The target is an L,D-transpeptidase catalytic domain-containing protein from Gammaproteobacteria, possibly represented here by a single domain. Its binding site consists mostly of loops, with a few strand residues, and the binder is a nanobody (VHH). Nothing has been assayed: all structures and effects on binding are model predictions.

Target sequence: MKHKLIVVPFCLSAVACAPTDPSTMVVDDAGYTHYTMHYTMDNKGSSYFPEKRPATGRKVFIFDPKATAWAAYDAQGNRVKTGSASGGKDFCEDVGRPCRTVTGTFRVYSKKGEECTSSIYPIETNGGAKMPYCMHFNGGYSIHGAYEVPNYNASHGCVRVLPSAAKWLNENFVDVGTTVIVKPYN

Starting nanobody: QLQLVETGGGLVKPGGSLRLSCVVSGFLDDGDYLAWVRQAPGKELEWVSDINLGNGNKYYADSVKGRFTISTDNAKNTLYLQMSSLKPEDTAVYYCARLRGGDFFRYDYWGQGTQVTVSS

Computed backbone of the complex, before any changes:
Amino acid sequence: MKHKLIVVPFCLSAVACAPTDPSTMVVDDAGYTHYTMHYTMDNKGSSYFPEKRPATGRKVFIFDPKATAWAAYDAQGNRVKTGSASGGKDFCEDVGRPCRTVTGTFRVYSKKGEECTSSIYPIETNGGAKMPYCMHFNGGYSIHGAYEVPNYNASHGCVRVLPSAAKWLNENFVDVGTTVIVKPYN
Amino acid sequence: QLQLVETGGGLVKPGGSLRLSCVVSGFLDDGDYLAWVRQAPGKELEWVSDINLGNGNKYYADSVKGRFTISTDNAKNTLYLQMSSLKPEDTAVYYCARLRGGDFFRYDYWGQGTQVTVSS
């Protein structure tokens, strides 16, 4: 049901939404909730992630599934940017198995631009789902742009970030070899 | 060309134990999982357990926690499922499968299966 009258928290659709910023959400003709602002100043996690970490000589991307947020740190350990993220959910009914994002420390080994797509999802078409600016760090696990980045973990395992964040990460921050840390769920 | 071959099934009395083996040949990615999936007569496939090849983390369905133990022997390229305190409800064909991690989170290679029957 399309809802022109959805006025209470904008997490009212089957697709993900950003419940803390209602002015940036619309429902399209297919019933999916989307961001309307191309340059949103999403900085989720800015009071959660420390401003400084030990320097490692490498850029670091951190996803914390407990905070549903990411942080980018430069080689000197200074925090550069934070934002909303949604990782793997506790259980994937379509697979019949838990599907949390793999946790640990990894390195980005591959990047693609806006054209990146899944070879599997949606299952109905044997792939073609857009994963713009995908940055793979462990087998099929990646960080990529998505319109559905809710305040809970909702994916099959990949780390969803907002589209402008994905573009910035891919084009301005992440290189092959950048460290990716996925923190524990508990 | 990944191949998975299960052995070790058989008839066992309730409360008994059995160890299943899955010999793996071919290439595996450390982002993937080796899994045990079972199918009881007339039922849907049921995920039992798996292990991540990179970090060794083990996962179990609630129905088998505390009774089944998954492990690997990398020198023999073999996955094991140690089953104890077996119940008639555990009667099924047990499959070894590869579960892809991340974007391709689905089973893409299967063994032929081995029958486990728990019966008086």

Numbering is sequential along each chain and follows no antibody scheme. In the starting model, target R97 forms a salt bridge with binder D50 and lies against binder Y33, W47, L99 and F105. Binder Y33 also hydrogen-bonds to target Y141, while CDR3 reaches target V95, I120, M131 and H156. Each variant is built on and compared with the best design so far, called the reference.

## Variant 1: Y33T, F104P, R106N

With Y33T, F104P and R106N, the modelled interface deteriorates sharply, and no reliable pose emerges. In the reference, binder Y33 engages target R97 and Y141, while binder F104 and R106 both rest on target I120. Shorter side chains probably give up that packing, and proline may distort CDR3, but the effects cannot be separated.

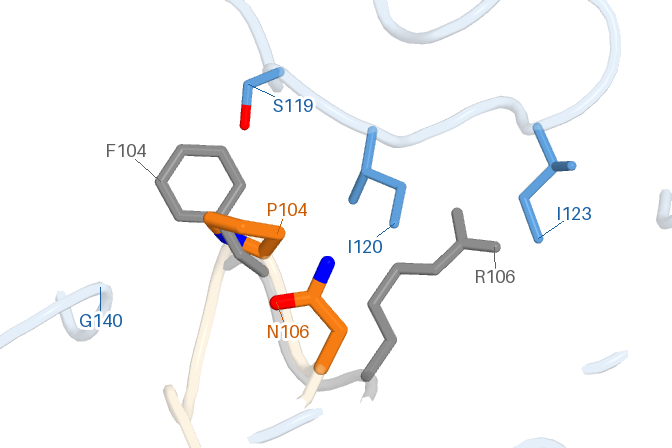
F104P and R106N near target I120 and G140, with old side chains in gray, new ones in orange and target residues in blue. In every panel, a dashed line is a polar contact in that particular model; the text counts only contacts that most of the models share.

## Variant 2: G31L, Y33N, G101E

Combining G31L, Y33N and G101E makes the modelled interface deteriorate severely, leaving the nanobody's placement uncertain. Both binder glycines lie at the edge of target Y141, where added side chains may lack room. Asparagine at binder position 33 also lacks the ring that lies against target R97.

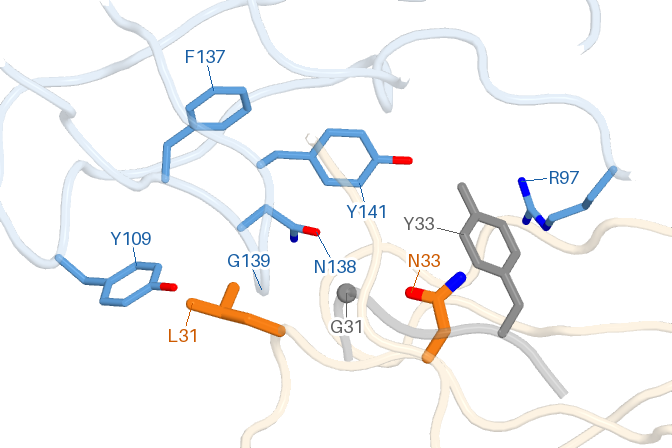
G31L and Y33N beside target R97, N138 and Y141.

## Variant 3: N57Q, Y59W, F104I

After N57Q, Y59W and F104I, the modelled interface improves, and this variant becomes the reference. Binder Y59 only grazes target R97, whereas the broader W59 ring covers target R97, P98 and R100. Binder I104 keeps the contact with target I120 and exchanges packing on G140 for a backbone hydrogen bond to Y121. Binder Q57 just reaches target T103, whose backbone gains a hydrogen bond from binder N55. The wider CDR2 footprint plausibly helps, although no swap is tested alone.

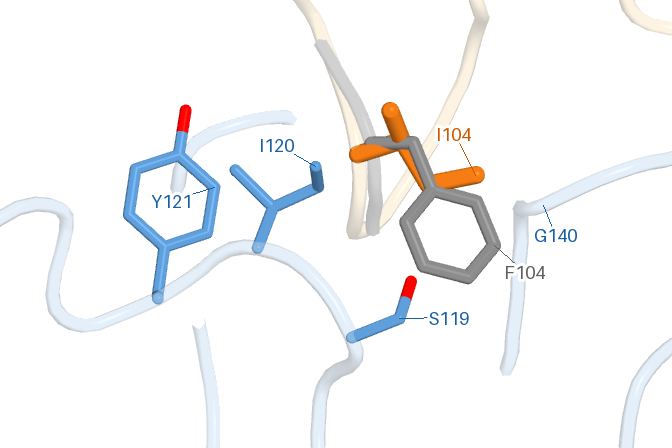
F104I with target I120, Y121 and G140.

## Variant 4: G101V, D103V, F105D

The swaps G101V, D103V and F105D bring a large deterioration of the modelled interface, with no dependable pose. Binder F105 normally sits among target V95, R97, C99 and H156, where a partly buried aspartate would probably be costly despite the nearby arginine. The two branched valines may also disturb the loop where it meets the backbone of target G140.

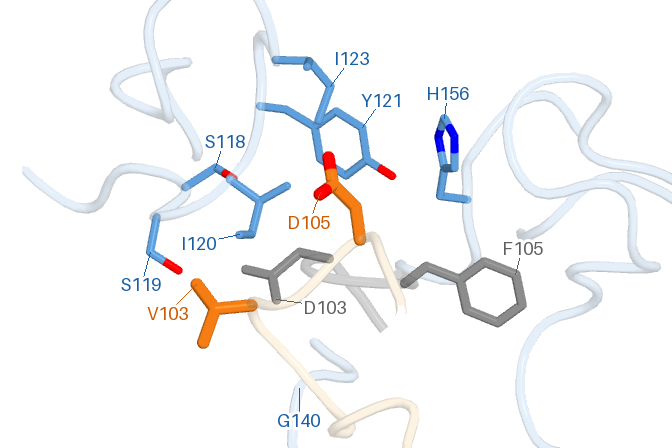
F105D and D103V laid onto the reference pose, near target Y121, G140 and H156.

## Variant 5: G31H, G102I, R106W

When G31H, G102I and R106W are introduced, the modelled interface deteriorates greatly, and the complex cannot be placed with confidence. Binder G102 skims target G140, Y141, H156 and C158, and binder G31 also lies near Y141. All three swaps add bulk, so crowding or lost glycine flexibility is a possible cause.

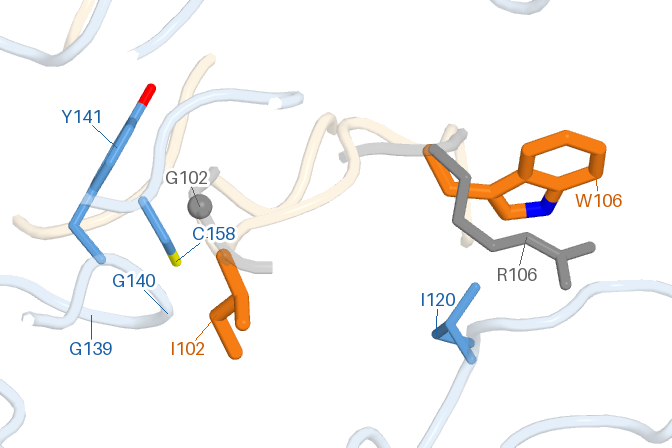
G102I and R106W superposed on the reference pose, with target I120, Y141 and C158.

## Variant 6: Y33D, G102L, R106T

Under Y33D, G102L and R106T, the modelled interface deteriorates steeply and no trustworthy pose remains. The binder loses the tyrosine that touches target R97 and Y141, along with the long arginine side chain lying on target I120. Any attraction between the new aspartate and target R97 appears insufficient to offset the combined changes.

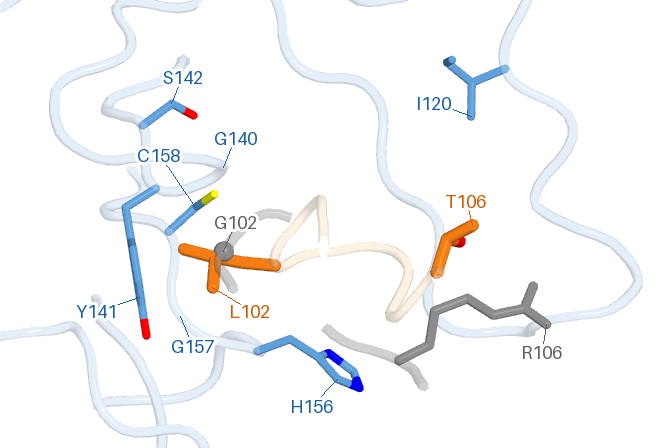
G102L and R106T near target I120, Y141 and H156.

## Variant 7: G31L, L99K, R106S

G31L, L99K and R106S together cause the modelled interface to deteriorate heavily, again without a credible pose. Binder L99 rests against target R97, so lysine there would probably bring two positive charges together. Serine at binder position 106 may also fall short of target I120, and leucine at 31 may crowd target N138.

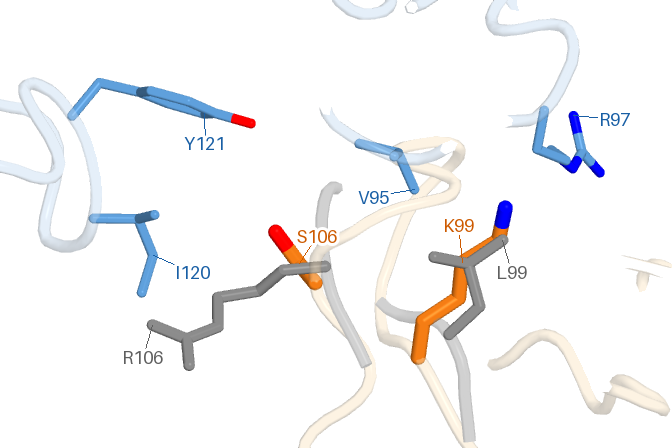
R106S and L99K placed on the reference pose, beside target R97 and I120.

## Variant 8: L53V

With L53V alone, the modelled interface improves, and the swap is carried forward. Neither leucine nor valine at this CDR2 position touches the target consistently, so contacts do not explain the gain. An indirect effect on loop shape is possible.

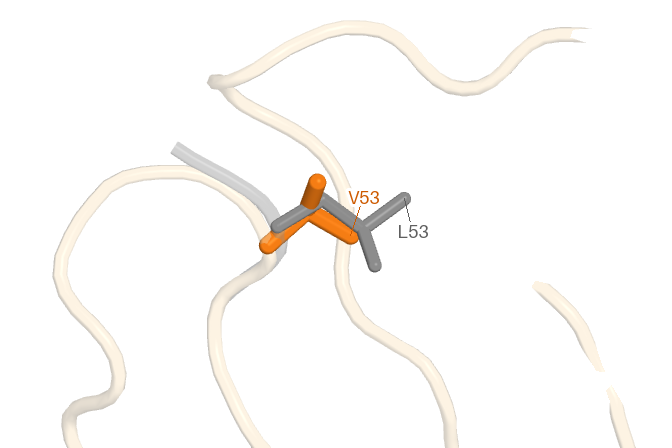
L53V, with no target residue close enough to be drawn.

## Variant 9: G101Y, D103L, F105Y

Following G101Y, D103L and F105Y, the modelled interface deteriorates sharply and the pose is unresolved. Leucine cannot reproduce the side-chain hydrogen bond from binder D103 to target H136. The tyrosines add bulk near target Y141 and a hydroxyl near target V95 and C99, either of which could fit poorly.

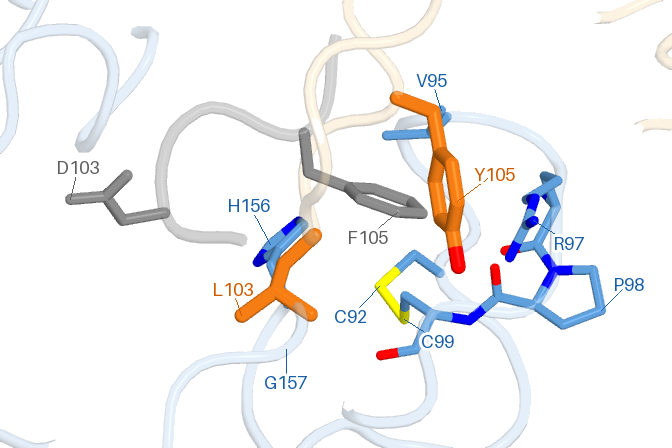
F105Y and D103L overlaid on the reference pose, with target V95, R97, C99 and H156.

## Variant 10: L99H, G102F, I104F

With L99H, G102F and I104F, the modelled interface deteriorates, though not drastically. The pose shifts, and binder F102 spreads across target I120, Y121, Y141, H156 and their neighbours, while binder F104 lies on target R97 and C99. Hydrogen bonds to target N138 appear, but binder positions 33, 59 and 99 all release target R97, and Y33 loses its bond to target Y141. A large residue can therefore fit at position 102, but here in an arrangement whose gains apparently do not repay its losses.

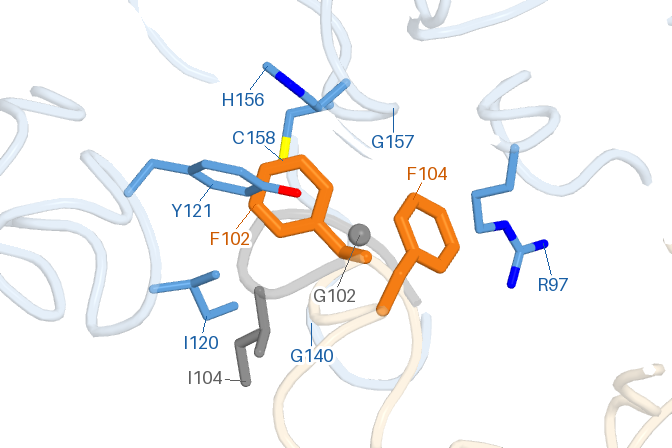
G102F and I104F among target R97, I120, Y121 and H156.

## Variant 11: Y33T, W59Y, I104L

Y33T, W59Y and I104L produce a major deterioration of the modelled interface. Binder T33 makes no lasting contact, forfeiting target R97 and Y141, and binder Y59 retains only target P98. Because binder L104 still touches target I120, the two lost or reduced rings are the likelier cause, although the backbone bond to target Y121 also disappears.

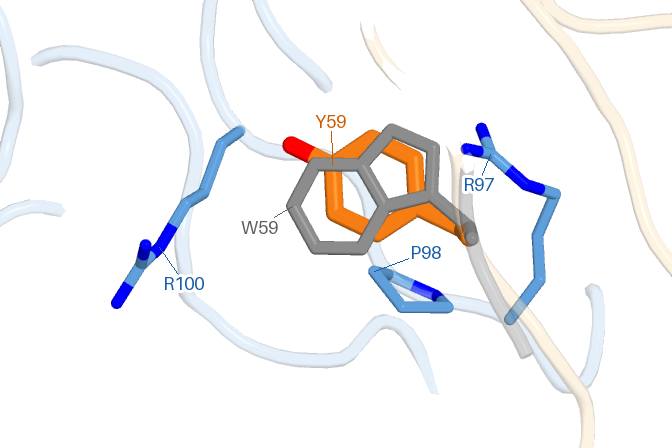
W59Y beside target R97, P98 and R100.

## Variant 12: D103R

On its own, D103R makes the modelled interface deteriorate greatly. The arginine keeps the contact with target M131 and the backbone pairing with G140, but loses those with H136 and C158. As the pose shifts, binder Y33 leaves target R97 and binder I104 loses its bond to target Y121, although binder Y107 gains packing on target V95. In this sequence, the longer side chain seems to fit only by displacing other contacts.

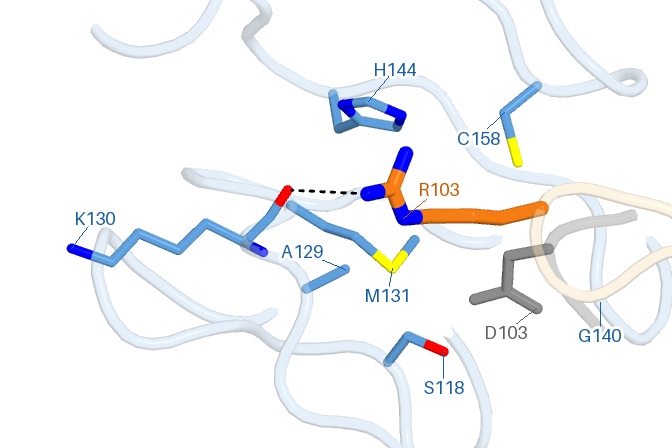
D103R near target S118, M131, G140 and C158.

## Variant 13: N52L, D103R, F105M

When D103R is joined by N52L and F105M, the modelled interface improves, giving a new reference. Binder L52 settles against target V102, a hydrophobic match where asparagine made only glancing contact. Binder M105 preserves the phenylalanine's contacts with target V95, R97, C99 and H156. Binder R103 now lies along target S118, Y121 and M131, despite the like charge of target R160 nearby.

Elsewhere, binder Q57 bonds to the backbone of target T103, and binder R100 and I104 gain packing on target I120 and Y121, respectively. Binder Y33 and W59 both leave target R97, and W59 also leaves target R100. Flexible methionine or the added leucine contact may let the arginine settle differently, but their contributions are not isolated.

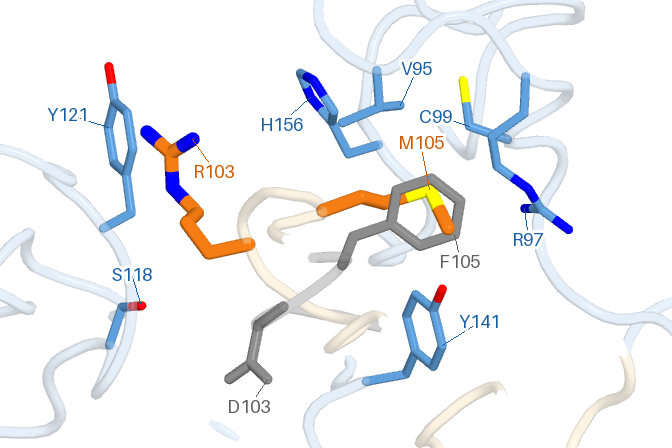
D103R and F105M with target V95, R97, S118, Y121 and H156.

## Variant 14: D29N, Q57L, Y107F

After D29N, Q57L and Y107F, the modelled interface deteriorates severely, and no convincing pose is found. Leucine cannot supply the hydrogen bond from binder Q57 to the backbone of target T103, which offers the most direct explanation. Binder D29 and Y107 only brush target G139 and V95, respectively, but could matter for loop shape.

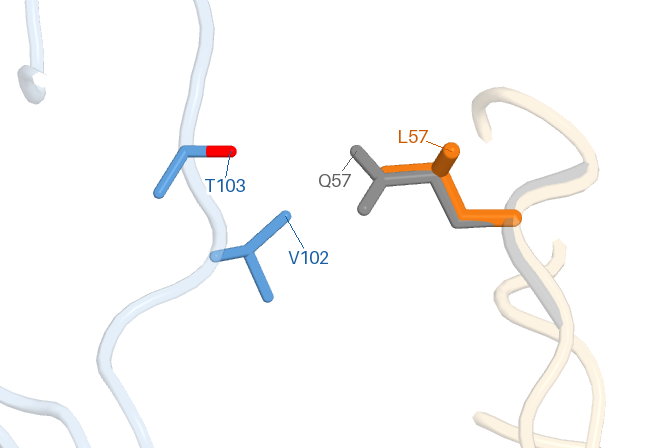
Q57L laid onto the reference pose, next to target V102 and T103.

## Variant 15: R103D

Restoring aspartate through R103D causes the modelled interface to deteriorate sharply. Binder D103 hydrogen-bonds to target S118 and still touches M131, but the packing on target Y121 is lost, as is the bond from binder Q57 to target T103. Removing the like charge near target R160 evidently does not compensate. Read alongside variant 12, this indicates that the preferred residue at binder position 103 depends on position 52, position 105 or both.

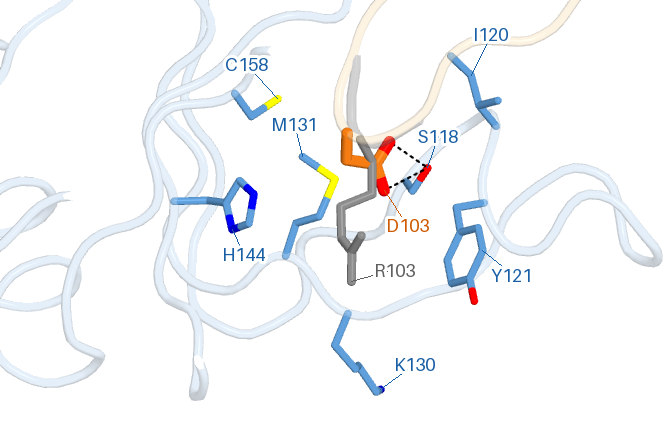
R103D near target S118, Y121 and M131.

## The resulting design

Variant 13 is the best design overall, with a confidently modelled interface that is greatly improved over the start. It carries N52L, L53V, N57Q, Y59W, D103R, F104I and F105M.

Final nanobody: QLQLVETGGGLVKPGGSLRLSCVVSGFLDDGDYLAWVRQAPGKELEWVSDILVGNGQKWYADSVKGRFTISTDNAKNTLYLQMSSLKPEDTAVYYCARLRGGRIMRYDYWGQGTQVTVSS

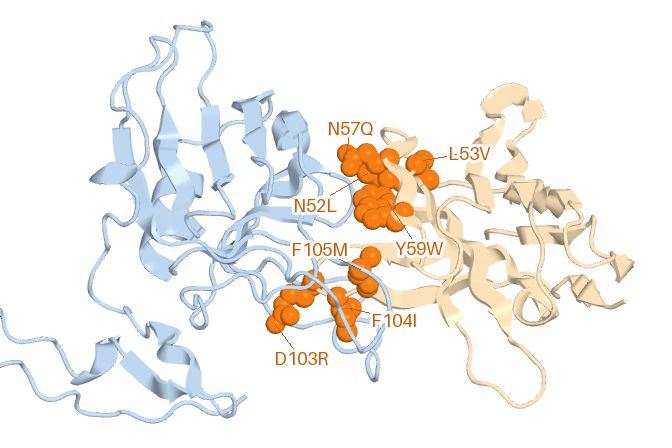
The final complex, with the target in pale blue, the binder in pale orange and side chains that differ from the start as orange spheres.

The predictions favor a binder that surrounds target R97 with an acidic partner, D50, and nonpolar side chains, W47, L99 and M105. Binder Y33 supplies a ring and a hydrogen bond to target Y141. In CDR2, they favor a hydrophobic L52 against target V102, a polar Q57 reaching the backbone of target T103, a broad W59 ring on target P98, and valine at the noncontacting position 53. In CDR3, aliphatic I104 suits the target patch of I120, Y121 and I123, flanked by binder R100 and R106, the latter also hydrogen-bonding to target N126. Arginine at 103 is favored only in the background containing L52 and M105.

The predictions argue against enlarging binder glycines 31, 101 and 102, replacing Y33 or R106, and placing charge at 99 or 105. Each of these cautions rests on combined swaps, so none establishes that the individual change is harmful alone.